A flexible, oily methionine sits on a helix of the target, a DUF3848 domain-containing protein from Bacillota, in a site that also holds aromatic rings and acidic side chains. The binder is a 64-residue minibinder with three helices.

Target sequence: MKISNYFAKEKMDDAVFVQTYIQRLSKLQESDIVWAKSNLDEDNEAVQSLLMEMVLSFYATDLVDMKDYEDYLTTAPLESMSLKELQARLIHLFHEDRVHPDSLIHNGIGNCELLKILKEMQKRMSH

Starting binder: SREERREKRREAYSILLRIVEFRRNNPEMTNEDFLDLVYETLMDRGIPAEIVRKVLSRLREFMR

Backbone model:
């Protein structure tokens, strides 16, 4: 039995990933967003579980495979970014070694960067 | 203690991310080998067993 068969999300379609996590992130409560902006002294199982699943799913997509992604990072508004620039921003958000889940929690959830990036990516992927 | 447990949970997820990236570059690794690696690495790093079990439980559910 092949490893890819057991890891049901070993290869996840990029558009499916984007759609799935837009839906999951959109269902977070306001209290979850407020928590994500806090000093994080308490745990939030809903947010922390969601982020763990999202990271695992992300590594099952082709989105994670962008050589030299840092060359595509830009300070332009998200609305003006190409799909590659949005992809690079998403990779950056997940791959910052010195900024662990707390940075992902604060920026990704608290400042809604994950949802904003994914919605713009969905627009670029849509017909 | 609460802060220490929070820090250990964050450390556990950081380690998990590294192992996931490693597995992507080693596609022959079975799910069982992956779960064993996660378990051994987290335990070796001193992550509390409660946190390790929770991580593994979530991974198994995700992989179903």
């Amino acid at each position: 039995m092949k490893i890819s068969n057991y890891f049901a999300k070993e290869k996840m379609d990029d558009a499916v990933f984007v759609q799935t996590y837009i839906q999951r992130l959109s269902k977070l409560q306001e209290s979850d967003i407020v928590w994500a902006k806090s000093n994080l002294d308490e745990d939030n199982e809903a947010v922390q579980s969601l982020l763990m699943e999202m990271v695992l799913s992300f590594y099952a997509t082709d989105l994670v495979d962008m050589k030299d992604y840092e060359d595509y990072l830009t300070t332009a508004p998200l609305e003006s970014m190409s799909l590659k620039e949005l992809q690079a921003r998403l990779i950056h958000l997940f791959h910052e070694d010195r900024v662990h889940p707390d940075s992902l929690i604060h920026n990704g959830i608290g400042n809604c960067e994950l949802l904003k990036i994914l919605k713009e990516m969905q627009k670029r992927m849509s017909h | 203690s609460r802060e220490e447990r929070r820090e250990k949970r964050r450390e556990a997820y950081s380690i998990l991310l590294r192992i996931v990236e490693f597995r992507r570059n080693n596609p022959e690794m079975t799910n069982e080998d992956f779960l064993d690696l996660v378990y051994e690495t987290l335990m070796d790093r001193g992550i509390p067993a409660e946190i390790v079990r929770k991580v593994l439980s979530r991974l198994r559910e995700f992989m179903r």

That methionine is the target's M52. All structures here are computed rather than measured, and each effect comes from comparing predicted interfaces. Every round edits the parent sequence, the best binder so far. The starting binder has no reliably modelled position on the target.

## Round 1

N31, in the binder's second helix, has no established contacts. In which direction does N31Q push predicted binding?

It stays about where it was. The longer amide leaves the binder unplaced, and the parent sequence stands.

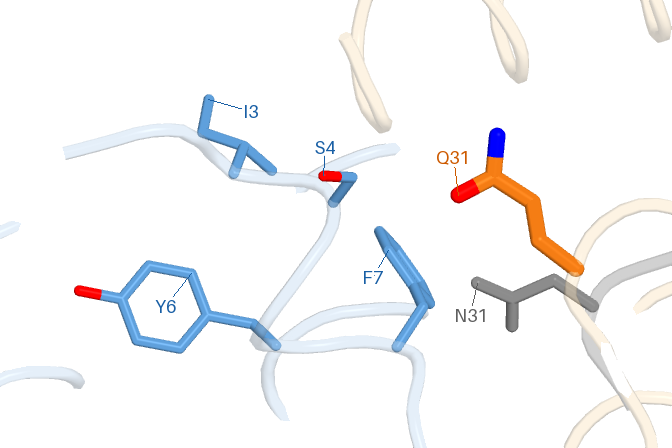
N31Q beside the target's S4, Y6 and F7, with the old side chain gray, the new one orange and target residues blue. Here and below, any dashes link polar atoms that lie close in one sampled model; the discussion ignores those that don't recur across predictions.

## Round 2

R24N and R58N replace arginines without known partners in the first and third helices. Is this variant predicted to bind more tightly or more loosely than the parent sequence?

More loosely, so it is dropped. Losing positive charge may be unhelpful near an acidic surface, but no dependable structure supports that guess.

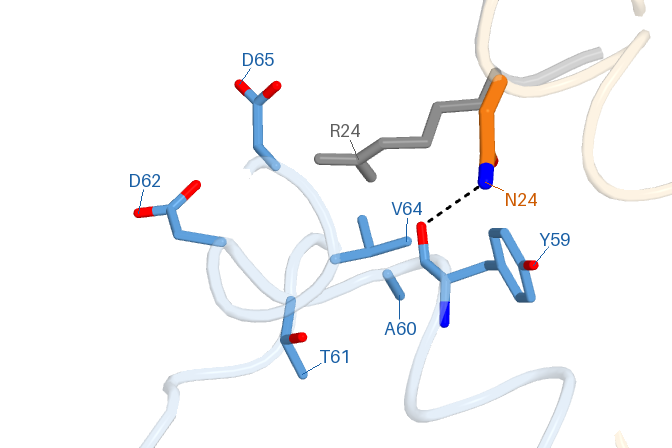
R24N near the target's Y59, T61, V64 and D65.

## Round 3

R9H alters the first helix and T30M the following loop, neither with established contacts. What is their expected effect on binding?

They are expected to diminish it, and neither is kept. The binder remains unplaced, so contacts offer no explanation.

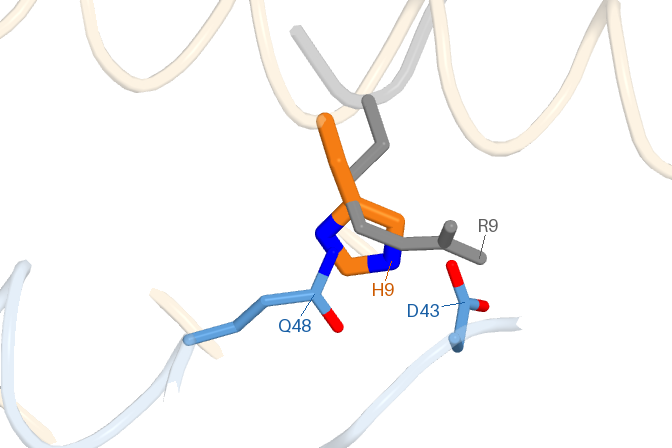
R9H near the target's D43 and Q48.

## Round 4

E21I and L59I put isoleucine into the first and third helices, at positions with no known partners. How would you summarise the predicted consequence for binding?

It is essentially unaltered. Trading an acid for a hydrophobe and reshaping a leucine yields no settled complex, and the parent sequence stays.

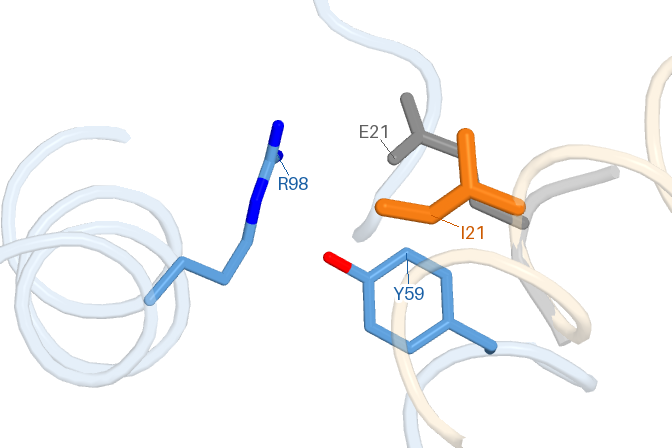
E21I near the target's Y59 and R98.

## Round 5

K54V and R58L make two basic residues of the third helix hydrophobic; neither has established contacts. Which way does predicted binding move?

Downward, and the pair is discarded. The binder is still unplaced, though lost positive charge is again a possible cause.

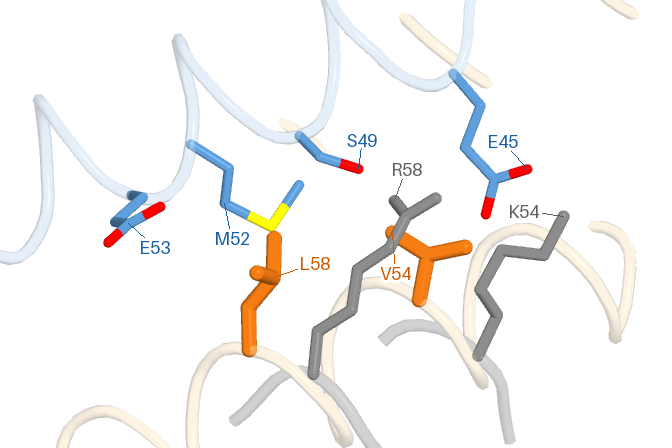
R58L and K54V with the target's E45, S49, M52 and E53.

## Round 6

R10A and Y13M shrink two first-helix residues that have no known partners. Is the modelled binding tighter or looser?

Far tighter, and this becomes the parent sequence. The binder now takes a definite position, with A10 against the target's P101 and M13 against its L51. A tiny side chain and a pliable nonpolar one plausibly let the helix lie closer, though neither edit can be credited alone.

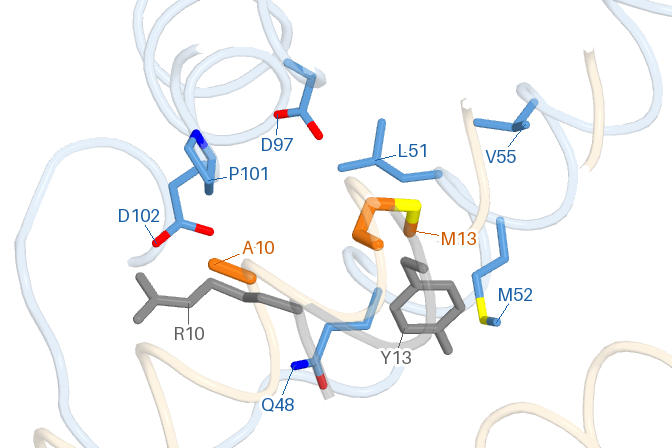
Y13M and R10A among the target's L51, M52, V55 and P101.

## Round 7

The binder's N31 now grazes the target's F7. What is N31L expected to do to binding?

It should diminish it, so asparagine stays. Leucine only brushes the target's Y6 and F7, while the binder's L17 loses the target's D97 and its F62 loses the target's M52. The added hydrophobe seems to gain too little to offset disturbance elsewhere.

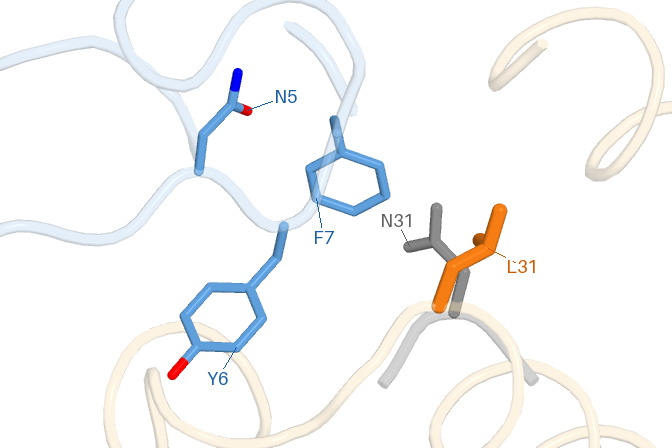
N31L beside the target's N5, Y6 and F7.

## Round 8

The binder's R58 forms a salt bridge with the target's E45 and leans on its M52. In brief, what does R58I mean for predicted binding?

Binding is reduced, and the edit is dropped. Isoleucine meets the target's S49 and M52 but cannot pair with an acid, and the binder's F62 slips off that methionine. Charge probably matters here, consistent with the earlier paired edits that removed this arginine.

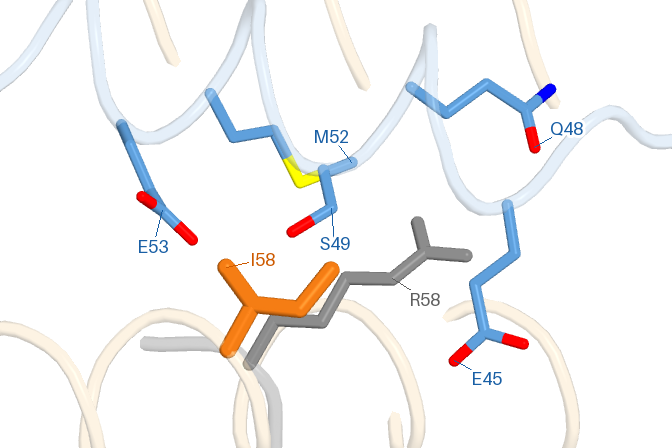
R58I with the target's E45, S49 and M52.

## Round 9

The binder's R24 pairs with the target's D65, hydrogen-bonds to the backbone of its Y59 and T61, and rests on its Y59 and V64, close to the like charge of its K11. The binder's F62 covers the target's M52, E53 and L56. Where do R24E and F62Y together push predicted binding?

Steeply downward, and both are discarded. The binder loses its defined position. Either the charge reversal or the added hydroxyl could be responsible.

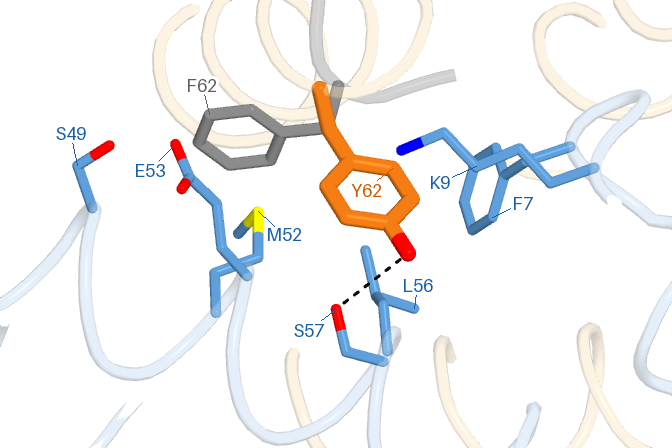
F62Y near the target's M52, E53 and L56.

## Round 10

The binder's M13 lies against the target's L51, and its S14 skims the target's D97 and R98. Do M13Y and S14E give a tighter or a looser predicted binder?

A looser one, so the parent sequence stands. The tyrosine meets the target's D97 instead of L51, and the glutamate rests on its R98. The binder's R2 gains a salt bridge to the target's D41, but its R6, R9 and L17 lose contacts with the target's N39, D43 and D97, respectively. Extra bulk from either edit may unseat the helix.

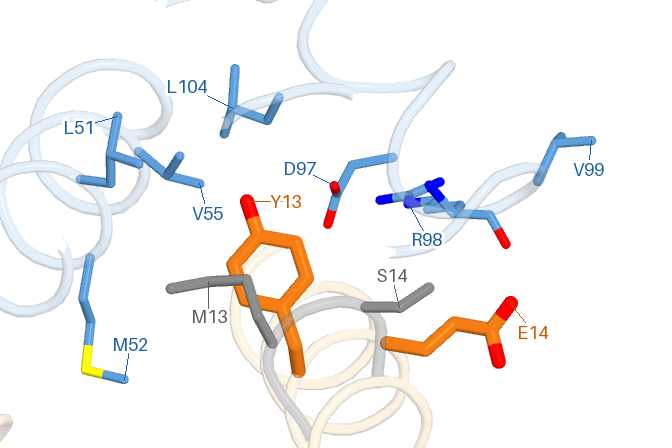
M13Y and S14E with the target's L51, D97 and R98.

## Round 11

R24E now comes alone, replacing the arginine that engages the target's Y59, T61, V64 and D65. What effect on binding is expected?

A large loss, so arginine stays. The complex is no longer reliably modelled, showing that this edit needs no help from F62Y to do harm. Glutamate cannot donate hydrogen bonds to backbone carbonyls and probably repels the target's D65.

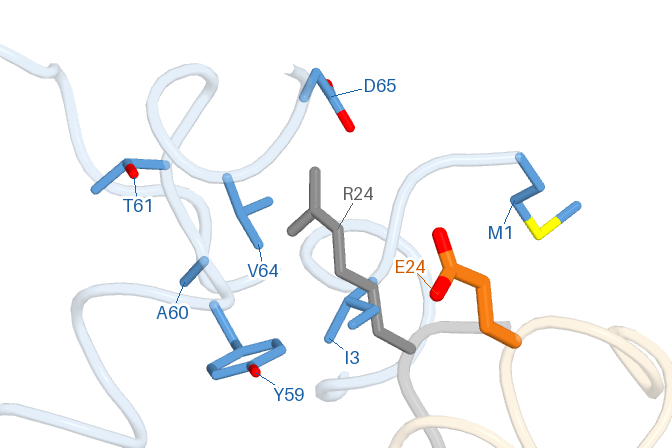
R24E near the target's Y59, T61, V64 and D65.

## Round 12

In the first helix, R9 lies along the target's D43 in a salt bridge, and L16 touches the target's M52. How would you sum up predicted binding with R9V and L16M?

It is greatly reduced, and neither edit is kept. The binder again lacks a settled position. Valine gives up a charge pair and methionine reshapes a nonpolar contact, but their shares cannot be separated.

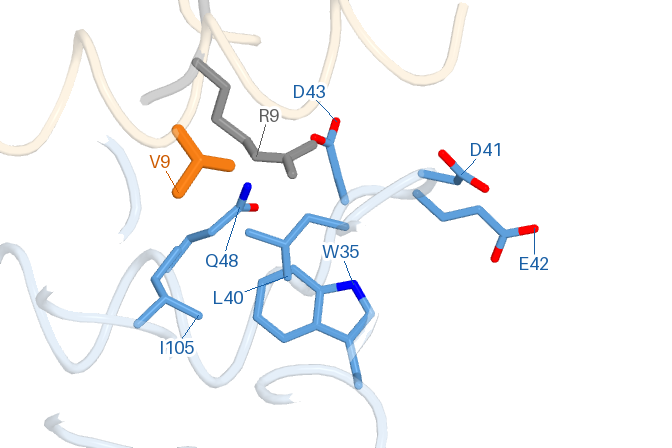
R9V near the target's D41, E42 and D43.

## Round 13

The binder's L17 rests on the target's V55, D97 and R98. In which direction does L17I push predicted binding?

Upward, making a new parent sequence. Isoleucine keeps the target's V55 and reaches its F94 and H95. The binder's E21 trades a salt bridge to the target's R98 for hydrogen bonds to its Y59 and H95. There are costs: the binder's R24 loses the target's Y59 and D65, and its R18 nears the like-charged target R98. Branching closer to the backbone presumably fits this hollow well enough to compensate.

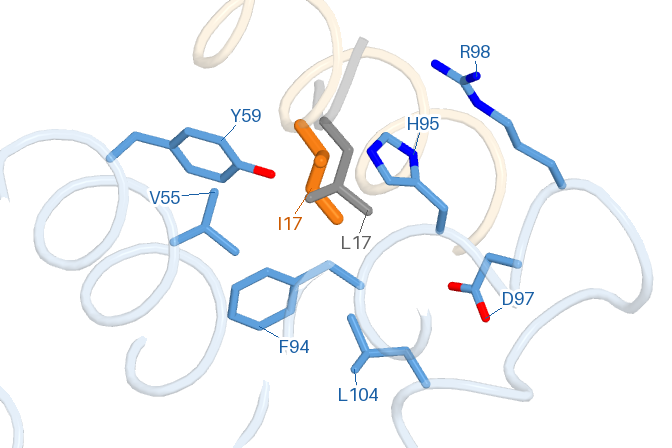
L17I among the target's V55, F94, H95, D97 and R98.

## Round 14

The binder's R6 touches the target's N39 and L40 and pairs with its D102, while the binder's I17 meets the target's V55, F94 and H95. With R6F and I17F, is binding predicted to be tighter or looser?

Much looser, and both are dropped. The binder shifts, putting F6 against the target's N39, D102, I105 and H106, and F17 against its V55 and L104. The binder's E21 and R24 regain their earlier salt bridges, but E21 loses its hydrogen bonds and the binder's V20 leaves the target's V55. Lost charge at position 6 or crowding at 17 could explain this.

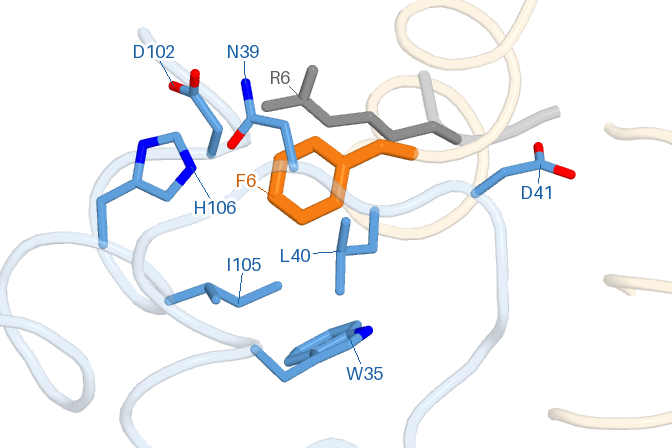
R6F near the target's N39, D102, I105 and H106.

## Round 15

R23, late in the binder's first helix, makes only glancing contact with the target's A8. What is the expected effect of R23G?

It is expected to enhance binding, and it joins the parent sequence. Glycine itself merely skims the target's F7, but the binder's F34 now rests on that ring, its N31 hydrogen-bonds to the backbone of the target's Y6, and its R24 returns to the target's Y59. Removing a long side chain apparently lets neighbours approach.

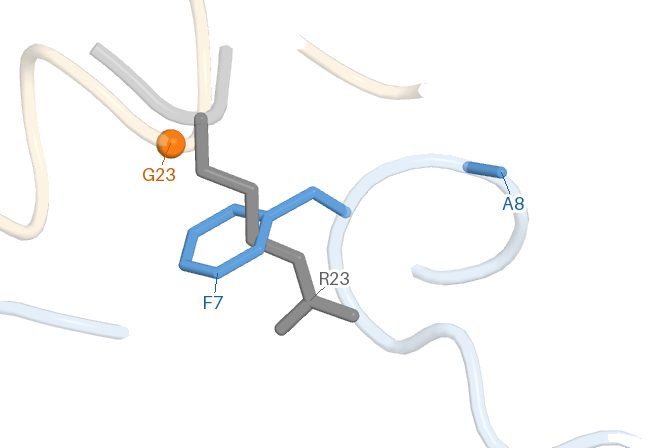
R23G beside the target's F7 and A8.

## Round 16

In the current parent sequence, I17 nestles against the target's V55, Y59, D97 and R98. What, in short, is the predicted consequence of I17A?

Binding is sharply reduced, so isoleucine stays. Alanine hardly reaches the target's V55, Y59 and R98, probably leaving the hollow underfilled.

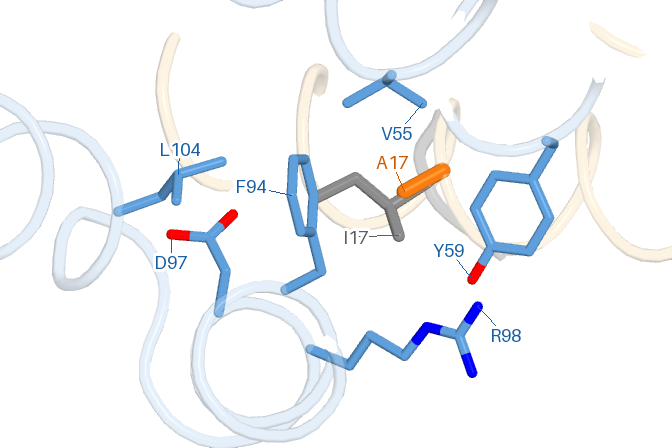
I17A among the target's V55, Y59, D97 and R98.

## Round 17

The binder's L16 lies against the target's M52. Which way does L16A send predicted binding?

Far downward, and leucine is retained. The binder loses its reliable placement. Leucine's bulk may cover the methionine, support the binder's own fold, or both; the earlier loss with L16M and R9V leaves open whether its exact shape matters too.

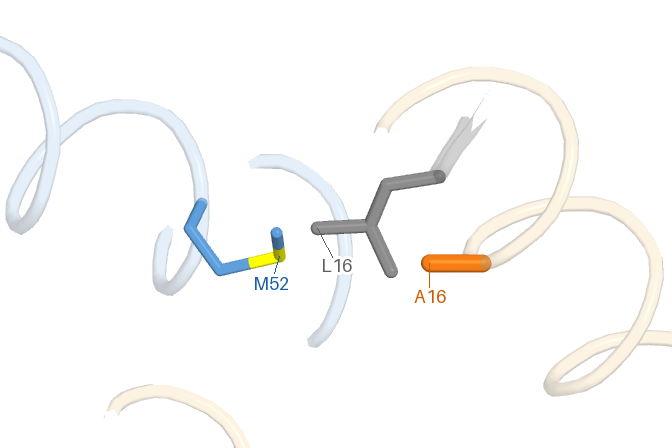
L16A beside the target's M52.

## Round 18

M29, in a binder loop, lightly touches the target's N5 and F7. Is the M29F variant modelled as a tighter or a looser binder?

Far looser, so it is set aside. The ring does settle on the target's F7. Elsewhere the binder's R5 gains a salt bridge to the target's D43, while its R58 loses one; the binder's R9 comes off that acid and pairs with the target's D102, and its A10 meets the target's D97. These changes suggest a rearranged interface but do not clearly explain so large a loss.

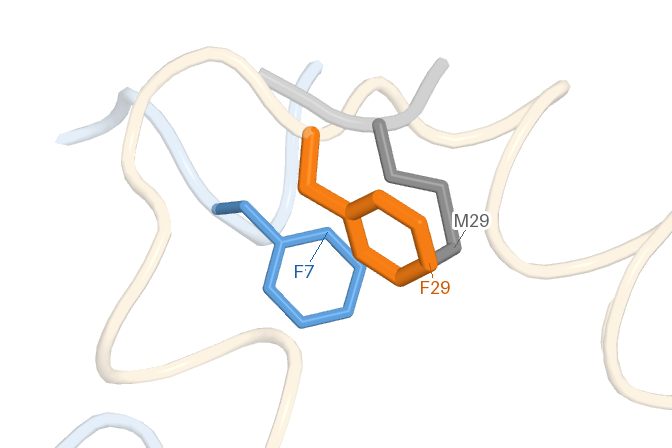
M29F beside the target's F7.

## Round 19

R2, at the start of the binder's first helix, rests on the target's D41. What is R2Y expected to do to binding?

It should diminish it, and arginine stays. Tyrosine scarcely meets that acid, the binder's M13 loses the target's M52, and its R58 loses the salt bridge to the target's D43. A long, positive side chain probably suits this acidic loop better.

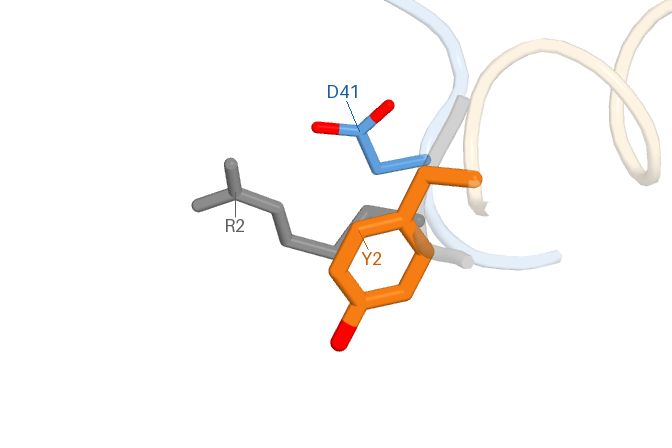
R2Y beside the target's D41.

## What the target asks of a binder

The best design is the parent sequence from round 15, carrying R10A, Y13M, L17I and R23G. It is predicted to bind far better than the start, with a confidently modelled interface.

Final binder: SREERREKRAEAMSILIRIVEFGRNNPEMTNEDFLDLVYETLMDRGIPAEIVRKVLSRLREFMR

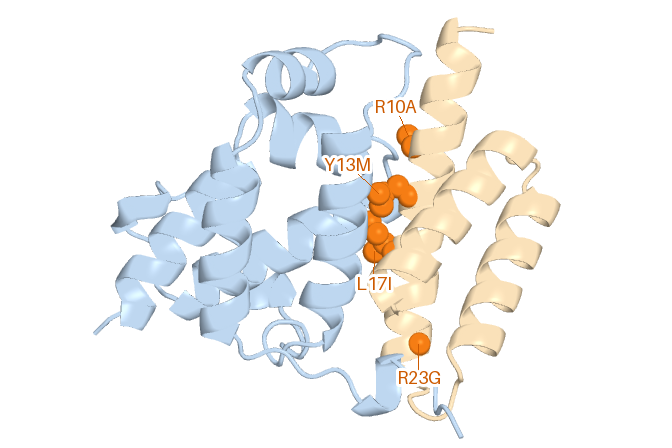
The final complex, with the target pale blue, the binder pale orange and side chains that differ from the start as orange spheres.

The predictions favor a first helix with a nonpolar face of well-matched sizes. The binder's M13 and L16 cover the target's M52, its I17 fits between the target's V55, Y59, D97 and R98, and its V20 meets the target's V55, L56 and Y59. From the third helix, L59 and F62 add cover over the target's L56. Small residues are favored at binder position 23 and, on the evidence of a paired edit, at position 10, facing the target's P101.

Around this core, the predictions favor arginines facing the target's acids: binder R2 by D41, R6 with D102, R9 with D43, R24 with D65, and R58 with D43 and E45. The binder's E21 supplies the opposite charge for the target's R98, and its polar N31 hydrogen-bonds to the target's backbone at S4 and Y6.

They argue against an acid at binder position 24, alanine at 16 or 17, and swapping R58 or N31 for a hydrophobe. Added aromatic rings also fare poorly, alone at positions 2 and 29 and in paired edits at 6, 13 and 17, even where they make new contacts.